Antibody Fv design against a bacterial cold-shock protein

The site on this bacterial cold-shock protein posed a mixed chemical problem: exposed aromatic rings, which invite nonpolar cover, lay beside lysines and polar loops, which are costly to bury without partners. All structures and binding outcomes here came from computation, not experiment.

Target sequence: MHIGQVIWFNDSKGYGLIETDTGQTVFVHYSSIQSDGFRSLRQGQKVEFDLYEDEAKGYLARNVISC

Starting Fv: VH: QVQLQESGAEVMKPGASVKISCKATGYSSLFSVTEWMKQRPGGGLEYIGEILLEDGRTYYNEKFKGKATFTADTSSNTAYMQLSSLTSEDSAVYYCARDYGIMQYWGQGTTLTVSS VL: DIELTQSPATLSVTPGDSVSLSCRASQSILRILHWYQQKSHEPPRLLIKYATTLESGIPSRFSGSGSGTDFTLSINSVETEDFGMYFCGQAYTSPSTFGGGTKLEIK

Co-folded model of the target and the binder:
Amino acid sequence: MHIGQVIWFNDSKGYGLIETDTGQTVFVHYSSIQSDGFRSLRQGQKVEFDLYEDEAKGYLARNVISC
Amino acid sequence: QVQLQESGAEVMKPGASVKISCKATGYSSLFSVTEWMKQRPGGGLEYIGEILLEDGRTYYNEKFKGKATFTADTSSNTAYMQLSSLTSEDSAVYYCARDYGIMQYWGQGTTLTVSS
Amino acid sequence: DIELTQSPATLSVTPGDSVSLSCRASQSILRILHWYQQKSHEPPRLLIKYATTLESGIPSRFSGSGSGTDFTLSINSVETEDFGMYFCGQAYTSPSTFGGGTKLEIK
Repeated sequence: MHIGQVIWFNDSKGYGLIETDTGQTVFVHYSSIQSDGFRSLRQGQKVEFDLYEDEAKGYLARNVISC
Repeated sequence: QVQLQESGAEVMKPGASVKISCKATGYSSLFSVTEWMKQRPGGGLEYIGEILLEDGRTYYNEKFKGKATFTADTSSNTAYMQLSSLTSEDSAVYYCARDYGIMQYWGQGTTLTVSS
Repeated sequence: DIELTQSPATLSVTPGDSVSLSCRASQSILRILHWYQQKSHEPPRLLIKYATTLESGIPSRFSGSGSGTDFTLSINSVETEDFGMYFCGQAYTSPSTFGGGTKLEIK
């Protein structure tokens, strides 16, 4: 479980970027956001997530939850 | 080893439609975005739009709405761009790229020539 | 749309010269600016991501700086393989946009 802050999220494209408390950049796909409604994040929002490392894409967030 | 392989060069008449493919190998389709760009000879790059392969969600640059249509086949890790109602203004090299707005991997380009 | 303005349009240099290429955004894009190189009849190649991070496999003579609206790509001691086009690009806001490019050519 990791904690980070949303740097930006683009609702039209369905993805964005999180920065961890250790300074890592992590991509977030909208489908990884745990929500009952429209899956979106706001700039500056604090989130918890599982970190996944993909060889081609780098760091990705999974199971993203608003804190 | 990641490779994006585009379909071959096309020569088309005005008014026709063309479908360009972009197949990825060595790269998972999960959470993948394919971006499409246009480049005229001696010109800069224009972003056309993108498709999320997993569920087919699309975003189009307003300049290309009605011109470009994106589809994908997730099982073959292939994205498609159809260009409709072709004119000489559509003559260009078309690139696909991945991922997430950072175009780390590029296709080899598809040259489209539209002439009467 | 965020406009990226690159300058100069053309740089004519001799191998061994050091150069700087400018990219200016019409509004802040933080550090979310990427640099690409394109040689004749080839697709673009990513050089630098997030304004300053050198992509794996890119020679260390390339470096990037800047944030907000003003960004610079620097090449220390240009080599013959460096001639070609250089583009900046952003995907911070929709639509993604590219600068008009800087052509680096041999004097």

Numbering is sequential along each chain. H: and L: mark the antibody's heavy and light chains, and target residues have no prefix. The baseline means the best design so far, initially the starting Fv.

1. H:Tyr27Arg + H:Arg57Leu + L:Thr93Ala + L:Ser96Arg. Originally, H:Tyr27 lay against Ala56 and Lys57, H:Arg57 against Tyr30, L:Thr93 grazed Asn10, and L:Ser96 hydrogen-bonded to Lys13. Predicted affinity trailed the baseline's. H:Arg27 paired with Glu55, but H:Leu57 made only glancing contact and L:Arg96 put positive charge beside Lys13, a plausible source of repulsion.

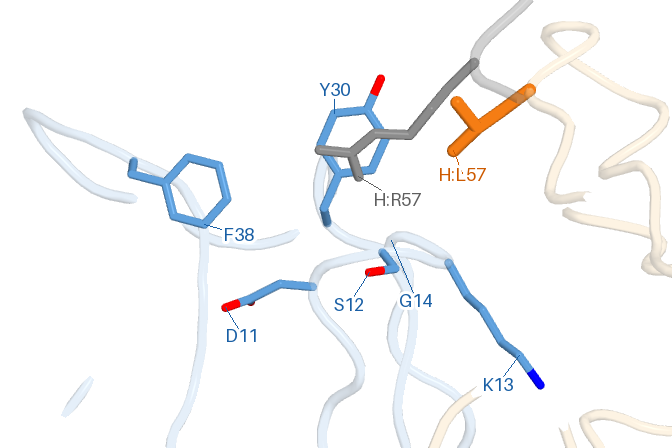
H:Arg57Leu near Lys13, Gly14 and Tyr30, with the old side chain gray, the new one orange and target residues blue. The close-ups each come from a single predicted structure, whose polar contacts are dashed; the text goes by what most predictions agree on, which may be fewer bonds.

2. H:Ser28Asp + H:Tyr100Met. The serine's backbone had bonded to Lys57, and the tyrosine had covered Tyr15, Phe27 and Lys57. The modelled variant looked like a wash. H:Asp28 formed a salt bridge with Lys57 and methionine kept both rings covered, but lost light-chain contacts with Trp8 and Lys13 may have offset any gain.

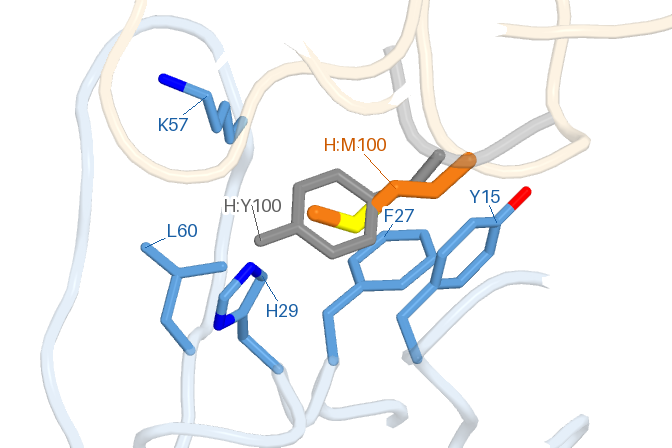
H:Tyr100Met beside Tyr15, Phe27 and Lys57.

3. H:Tyr100Leu changed that same CDR-H3 tyrosine over Tyr15, Phe27 and Lys57. It was expected to leave the complex about as stable. Leucine retained all these partners, suggesting that the ring and hydroxyl were dispensable.

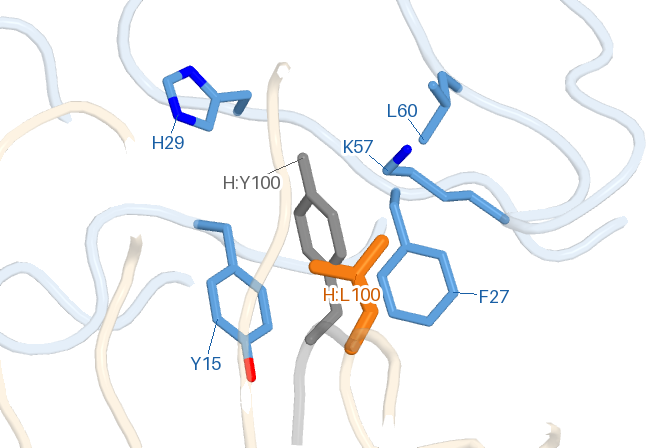
H:Tyr100Leu beside Tyr15, Phe27 and Lys57.

4. H:Gln104Phe replaced a CDR-H3 residue that skimmed Ala56. Computed affinity roughly equalled the baseline's. Phenylalanine only brushed Lys57, probably too peripherally to matter, while small contact gains elsewhere came with loss of the H:Ser28 bond.

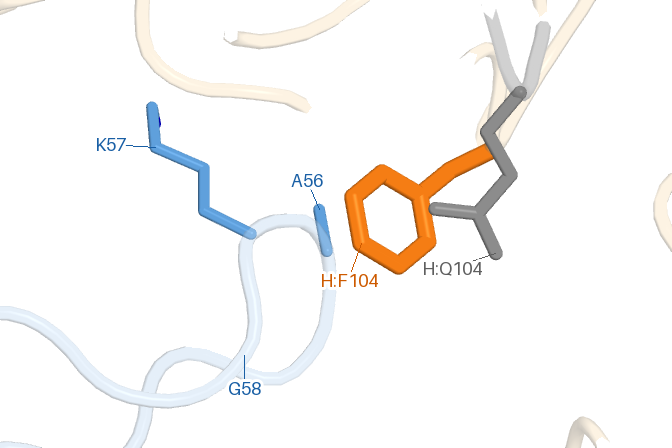
H:Gln104Phe near Ala56 and Lys57.

5. H:Leu30Ile + H:Tyr59Arg + L:Leu30Ala + L:Ile32Ala. Beforehand, H:Leu30's backbone bonded to Lys57, H:Tyr59 rested on Ser12 and Lys13, L:Leu30 grazed Ile7, and L:Ile32 met Trp8. The prediction was a large step backward. No reliable pose emerged, so contacts could not identify the cause.

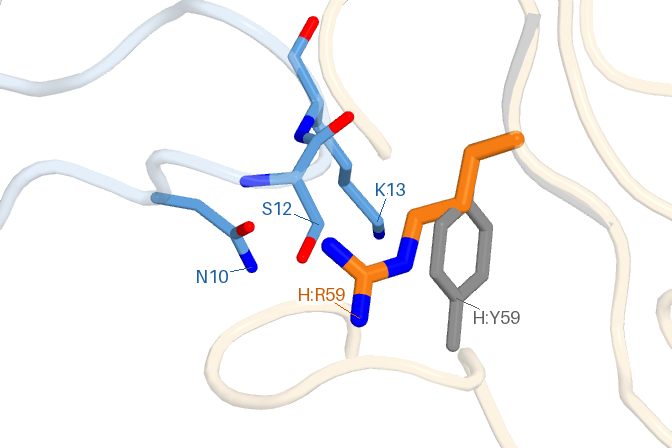
H:Tyr59Arg near Ser12 and Lys13, with the variant laid onto the earlier design's pose.

6. H:Val33Tyr + H:Leu52His + H:Tyr100Ser + L:Thr93Asp. Valine had touched Tyr15, leucine His29 and Tyr30, and tyrosine Tyr15, Phe27 and Lys57; threonine had skimmed Asn10. The complex was expected to stay about as strong. H:Tyr33 added hydrogen bonds to His29 and the Lys13 backbone, perhaps balancing the packing that H:His52 and H:Ser100 gave up.

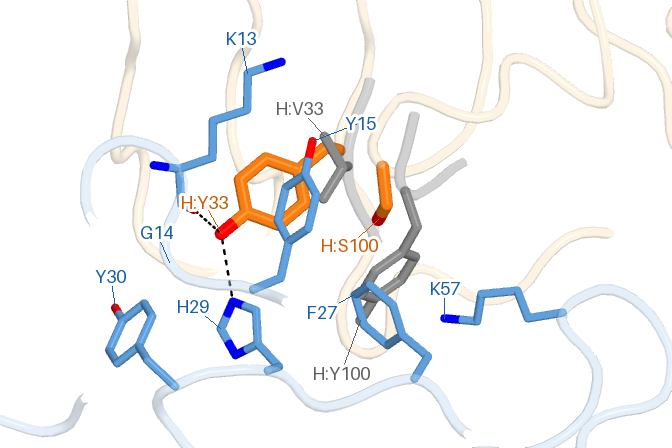
H:Tyr100Ser and H:Val33Tyr among Lys13, Tyr15, Phe27 and His29.

7. H:Tyr59Arg alone changed the CDR-H2 ring resting on Ser12 and Lys13. Predicted affinity fell far below the baseline's. Again the complex could not be placed reliably, so this replacement could by itself account for variant 5. Arginine likely removed useful packing and repelled Lys13.

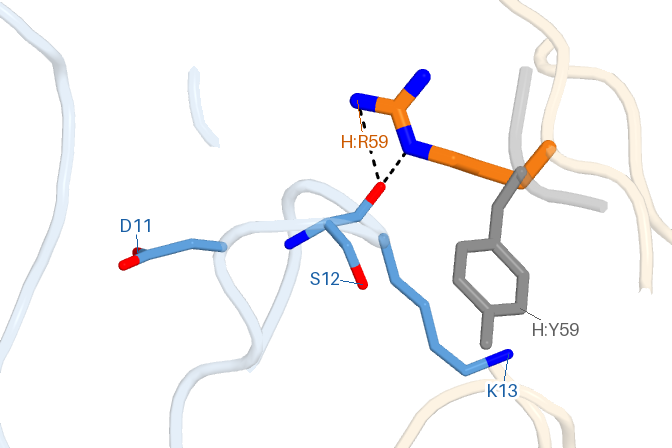
H:Tyr59Arg near Asp11, Ser12 and Lys13.

8. H:Tyr27Met + L:Arg31Thr + L:Ile32Val + L:Tyr50Pro. The old residues had, respectively, covered Ala56 and Lys57, paired with Glu19, touched Trp8 and leaned on Leu17. In the model this looked like a setback. Valine still reached Trp8, but methionine had no lasting partner, the Glu19 salt bridge vanished and proline hardly reached Leu17. These losses probably outweighed new contacts elsewhere.

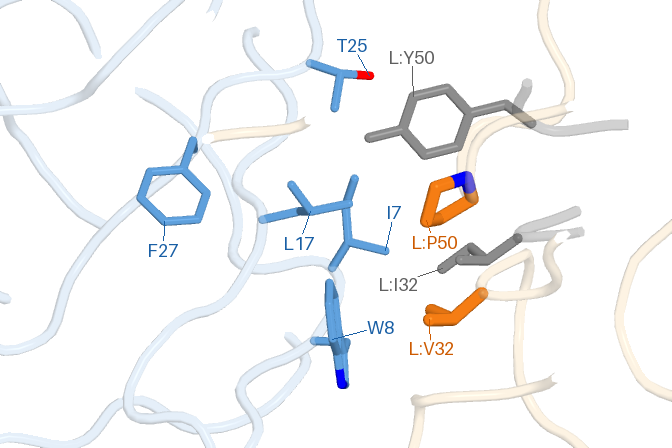
L:Tyr50Pro and L:Ile32Val near Trp8 and Leu17.

9. H:Phe31Leu + H:Val33Lys + H:Tyr100Ile + L:Tyr92Ser. These positions had covered, in order, His29, Tyr15, the Tyr15/Phe27/Lys57 patch and Trp8. The set was expected to weaken the complex greatly. With no dependable pose, one could only suspect the loss of aromatic cover or a lysine forced against Tyr15.

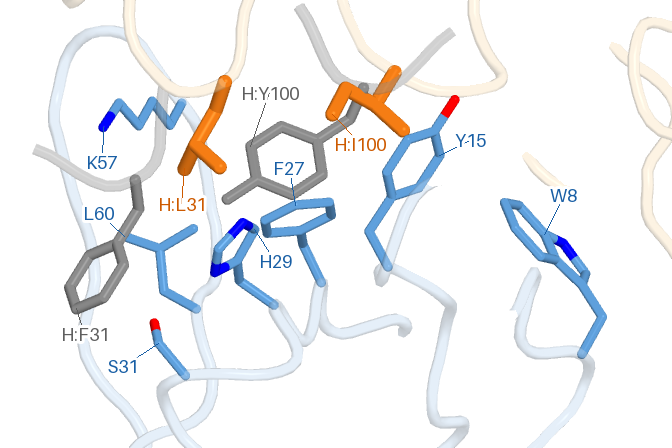
H:Tyr100Ile and H:Phe31Leu near Tyr15, Phe27 and His29.

10. L:Ala91Asp altered a CDR-L3 residue that only brushed Trp8 and Lys13. Its predicted affinity exceeded the baseline's, and it became the new baseline. Aspartate packed against Lys13 and hydrogen-bonded to Tyr15, while its backbone bonded to Asn10, apparently making use of an underfilled spot. The pose shifted too: H:Phe31 gained Tyr30 and Ser31, while H:Tyr27 left Ala56 and Lys57.

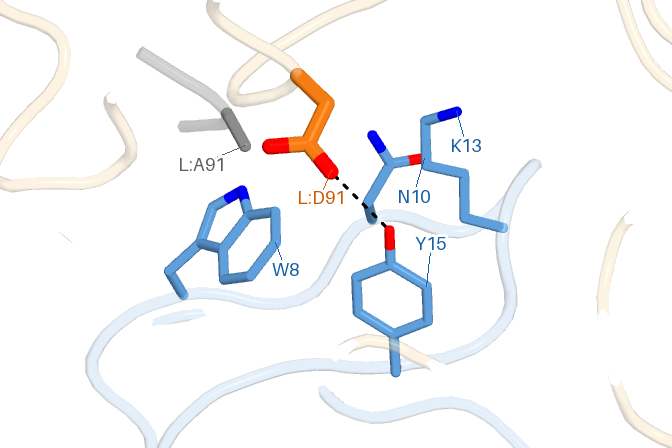
L:Ala91Asp among Trp8, Asn10, Lys13 and Tyr15.

11. L:Asp91Gly + L:Tyr92Thr. Aspartate had engaged Asn10, Lys13 and Tyr15, and tyrosine had met Trp8 through packing and a backbone bond. The modelled variant looked like a step backward. Glycine made just a backbone bond to Lys13, threonine kept only the Trp8 packing, and the pose moved again. CDR-L3 had probably lost some of its grip.

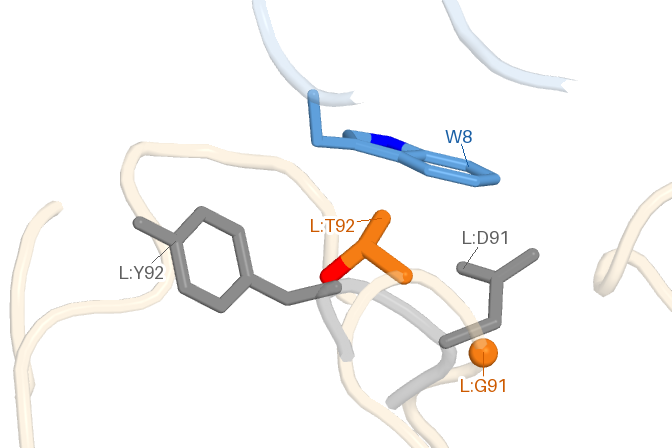
L:Asp91Gly and L:Tyr92Thr near Trp8, with the old binder laid onto the new pose.

12. H:Asp99Val + H:Tyr100Ala + H:Ile102Leu + L:Asp91Pro. In the baseline, H:Asp99 bonded to Tyr15, H:Tyr100 covered Phe27 and His29, H:Ile102 touched Phe27 and Lys57, and L:Asp91 engaged Asn10, Lys13 and Tyr15. The set was expected to strengthen the complex and was carried forward. In a shifted pose, valine lay on Tyr15, alanine on Lys57, and leucine on Phe27 and Tyr59, with a main-chain bond to Lys57. Proline preserved the Asn10 bond and Lys13 packing, suggesting that position 91 did not require a charge. Aliphatic cover of the rings may have helped, though no replacement was isolated.

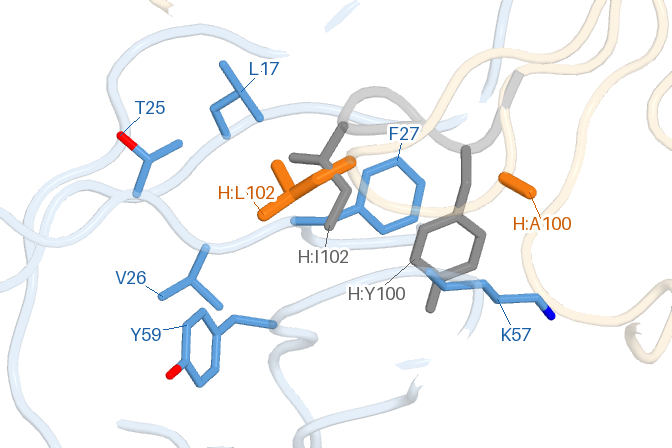
H:Ile102Leu and H:Tyr100Ala near Phe27, Lys57 and Tyr59, with the old binder laid onto the new pose.

13. L:Arg31Asn + L:Ile32Trp. Arginine had hydrogen-bonded to Thr25, and isoleucine had rested on Trp8. Computed affinity trailed the baseline's by a wide margin. Asparagine found no stable partner. Tryptophan reached both Trp8 and Leu17, but its bulk may have displaced the neighbouring loops, since L:Pro91 lost Asn10 and Lys13, and H:Glu50 lost its bond to the Lys13 backbone.

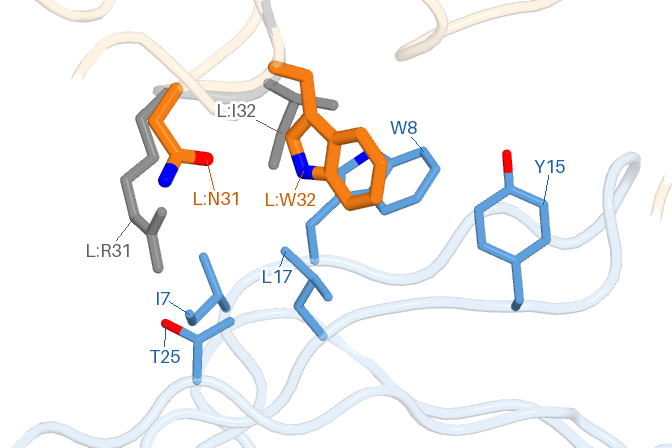
L:Ile32Trp and L:Arg31Asn near Trp8, Leu17 and Thr25.

14. H:Glu54Trp replaced a CDR-H2 residue that grazed His29. The prediction looked like a step down. Tryptophan settled on Tyr15 and His29, but H:Val33 lost Tyr15, H:Glu35 its salt bridge to Lys13, and H:Glu50 its bond to that lysine's backbone. The new ring seemingly cost better contacts than it supplied.

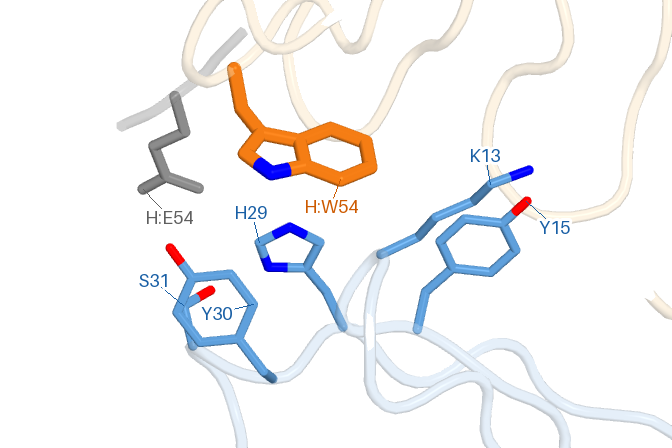
H:Glu54Trp near Lys13, Tyr15 and His29.

15. H:Gly101Phe added a side chain where CDR-H3 had skimmed Phe27, Lys57 and Leu60. It was expected to leave binding essentially unchanged. The ring reached Tyr52, Asp54, Lys57 and Leu60, but H:Ala100 lost Lys57 and H:Tyr105 its bond to Ala56, perhaps an even trade.

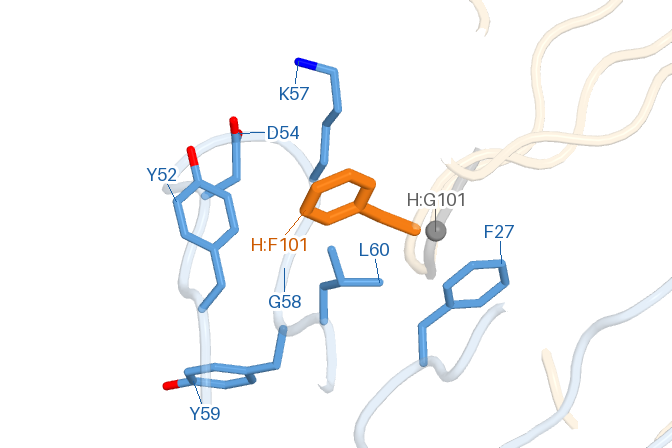
H:Gly101Phe among Tyr52, Asp54, Lys57 and Leu60.

16. H:Ser28Gly + H:Leu102Thr. Serine had only grazed Lys57, whereas leucine had covered Phe27 and Tyr59 and bonded to the Lys57 backbone. Predicted affinity fell short of the baseline's. Glycine made no lasting contact. Threonine kept Phe27 and added another bond to the Lys57 backbone, but lost Tyr59, hinting that nonpolar reach mattered more here.

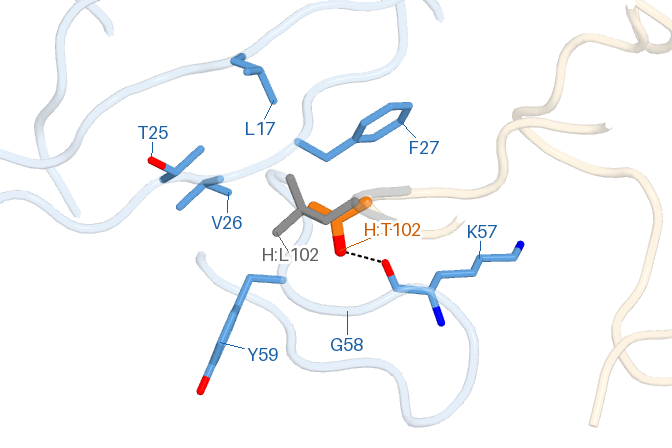
H:Leu102Thr near Phe27, Lys57 and Tyr59.

17. H:Ser29Ala + H:Leu52Glu. Serine had brushed Lys57, and leucine had lain against Lys13 and Tyr30. The modelled variant looked like an improvement and was kept. Alanine remained marginal, while glutamate stayed on Tyr30 and hydrogen-bonded to His29. That bond, absent with histidine here in variant 6, was a plausible but unisolated cause.

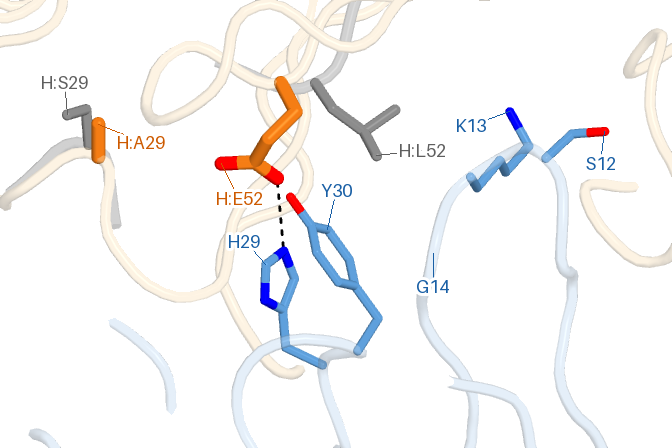
H:Leu52Glu and H:Ser29Ala, with Lys13, His29 and Tyr30 drawn.

Variant 17 was the best overall, with a confidently modelled interface and predicted binding far better than at the start. It carried H:Ser29Ala + H:Leu52Glu + H:Asp99Val + H:Tyr100Ala + H:Ile102Leu + L:Ala91Pro.

Final Fv: VH: QVQLQESGAEVMKPGASVKISCKATGYSALFSVTEWMKQRPGGGLEYIGEIELEDGRTYYNEKFKGKATFTADTSSNTAYMQLSSLTSEDSAVYYCARVAGLMQYWGQGTTLTVSS VL: DIELTQSPATLSVTPGDSVSLSCRASQSILRILHWYQQKSHEPPRLLIKYATTLESGIPSRFSGSGSGTDFTLSINSVETEDFGMYFCGQPYTSPSTFGGGTKLEIK

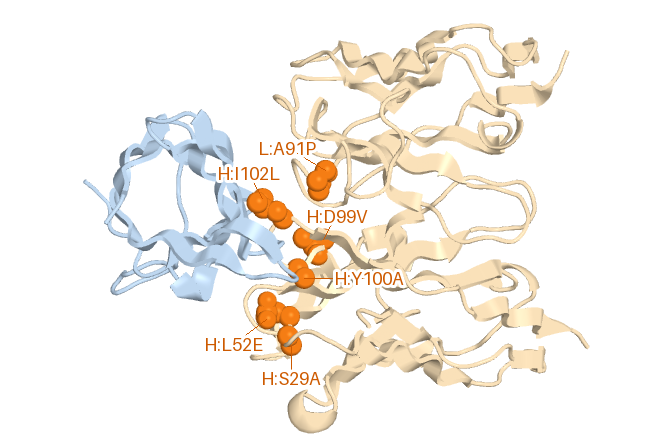
The whole final complex, with the target pale blue, the binder pale orange and side chains differing from the start as orange spheres.

For this target, the predictions favored moderate nonpolar side chains over the exposed rings: H:Val33 and H:Val99 on Tyr15, H:Leu102 across Phe27 and Tyr59, and L:Ile32 on Trp8, joined there by L:Tyr92. H:100 did not need a ring. Around Lys13 they favored carboxylates at H:35 and H:50, a hydroxyl at L:96, tyrosine at H:59, and proline or aspartate at L:91, its backbone bonded to Asn10. His29 and Tyr30 were met by acidic hydrogen-bond partners at H:52 and H:55, while H:Tyr27 and backbone groups of CDR-H1 and CDR-H3 held Lys57.

The predictions disfavored positive charge near Lys13, most clearly at H:59, and tryptophan at H:54. Combinations that shortened L:Arg31, enlarged L:Ile32 or made H:Leu102 polar also fared worse. Added contacts brought no predicted benefit when they cost the existing hold on Lys13.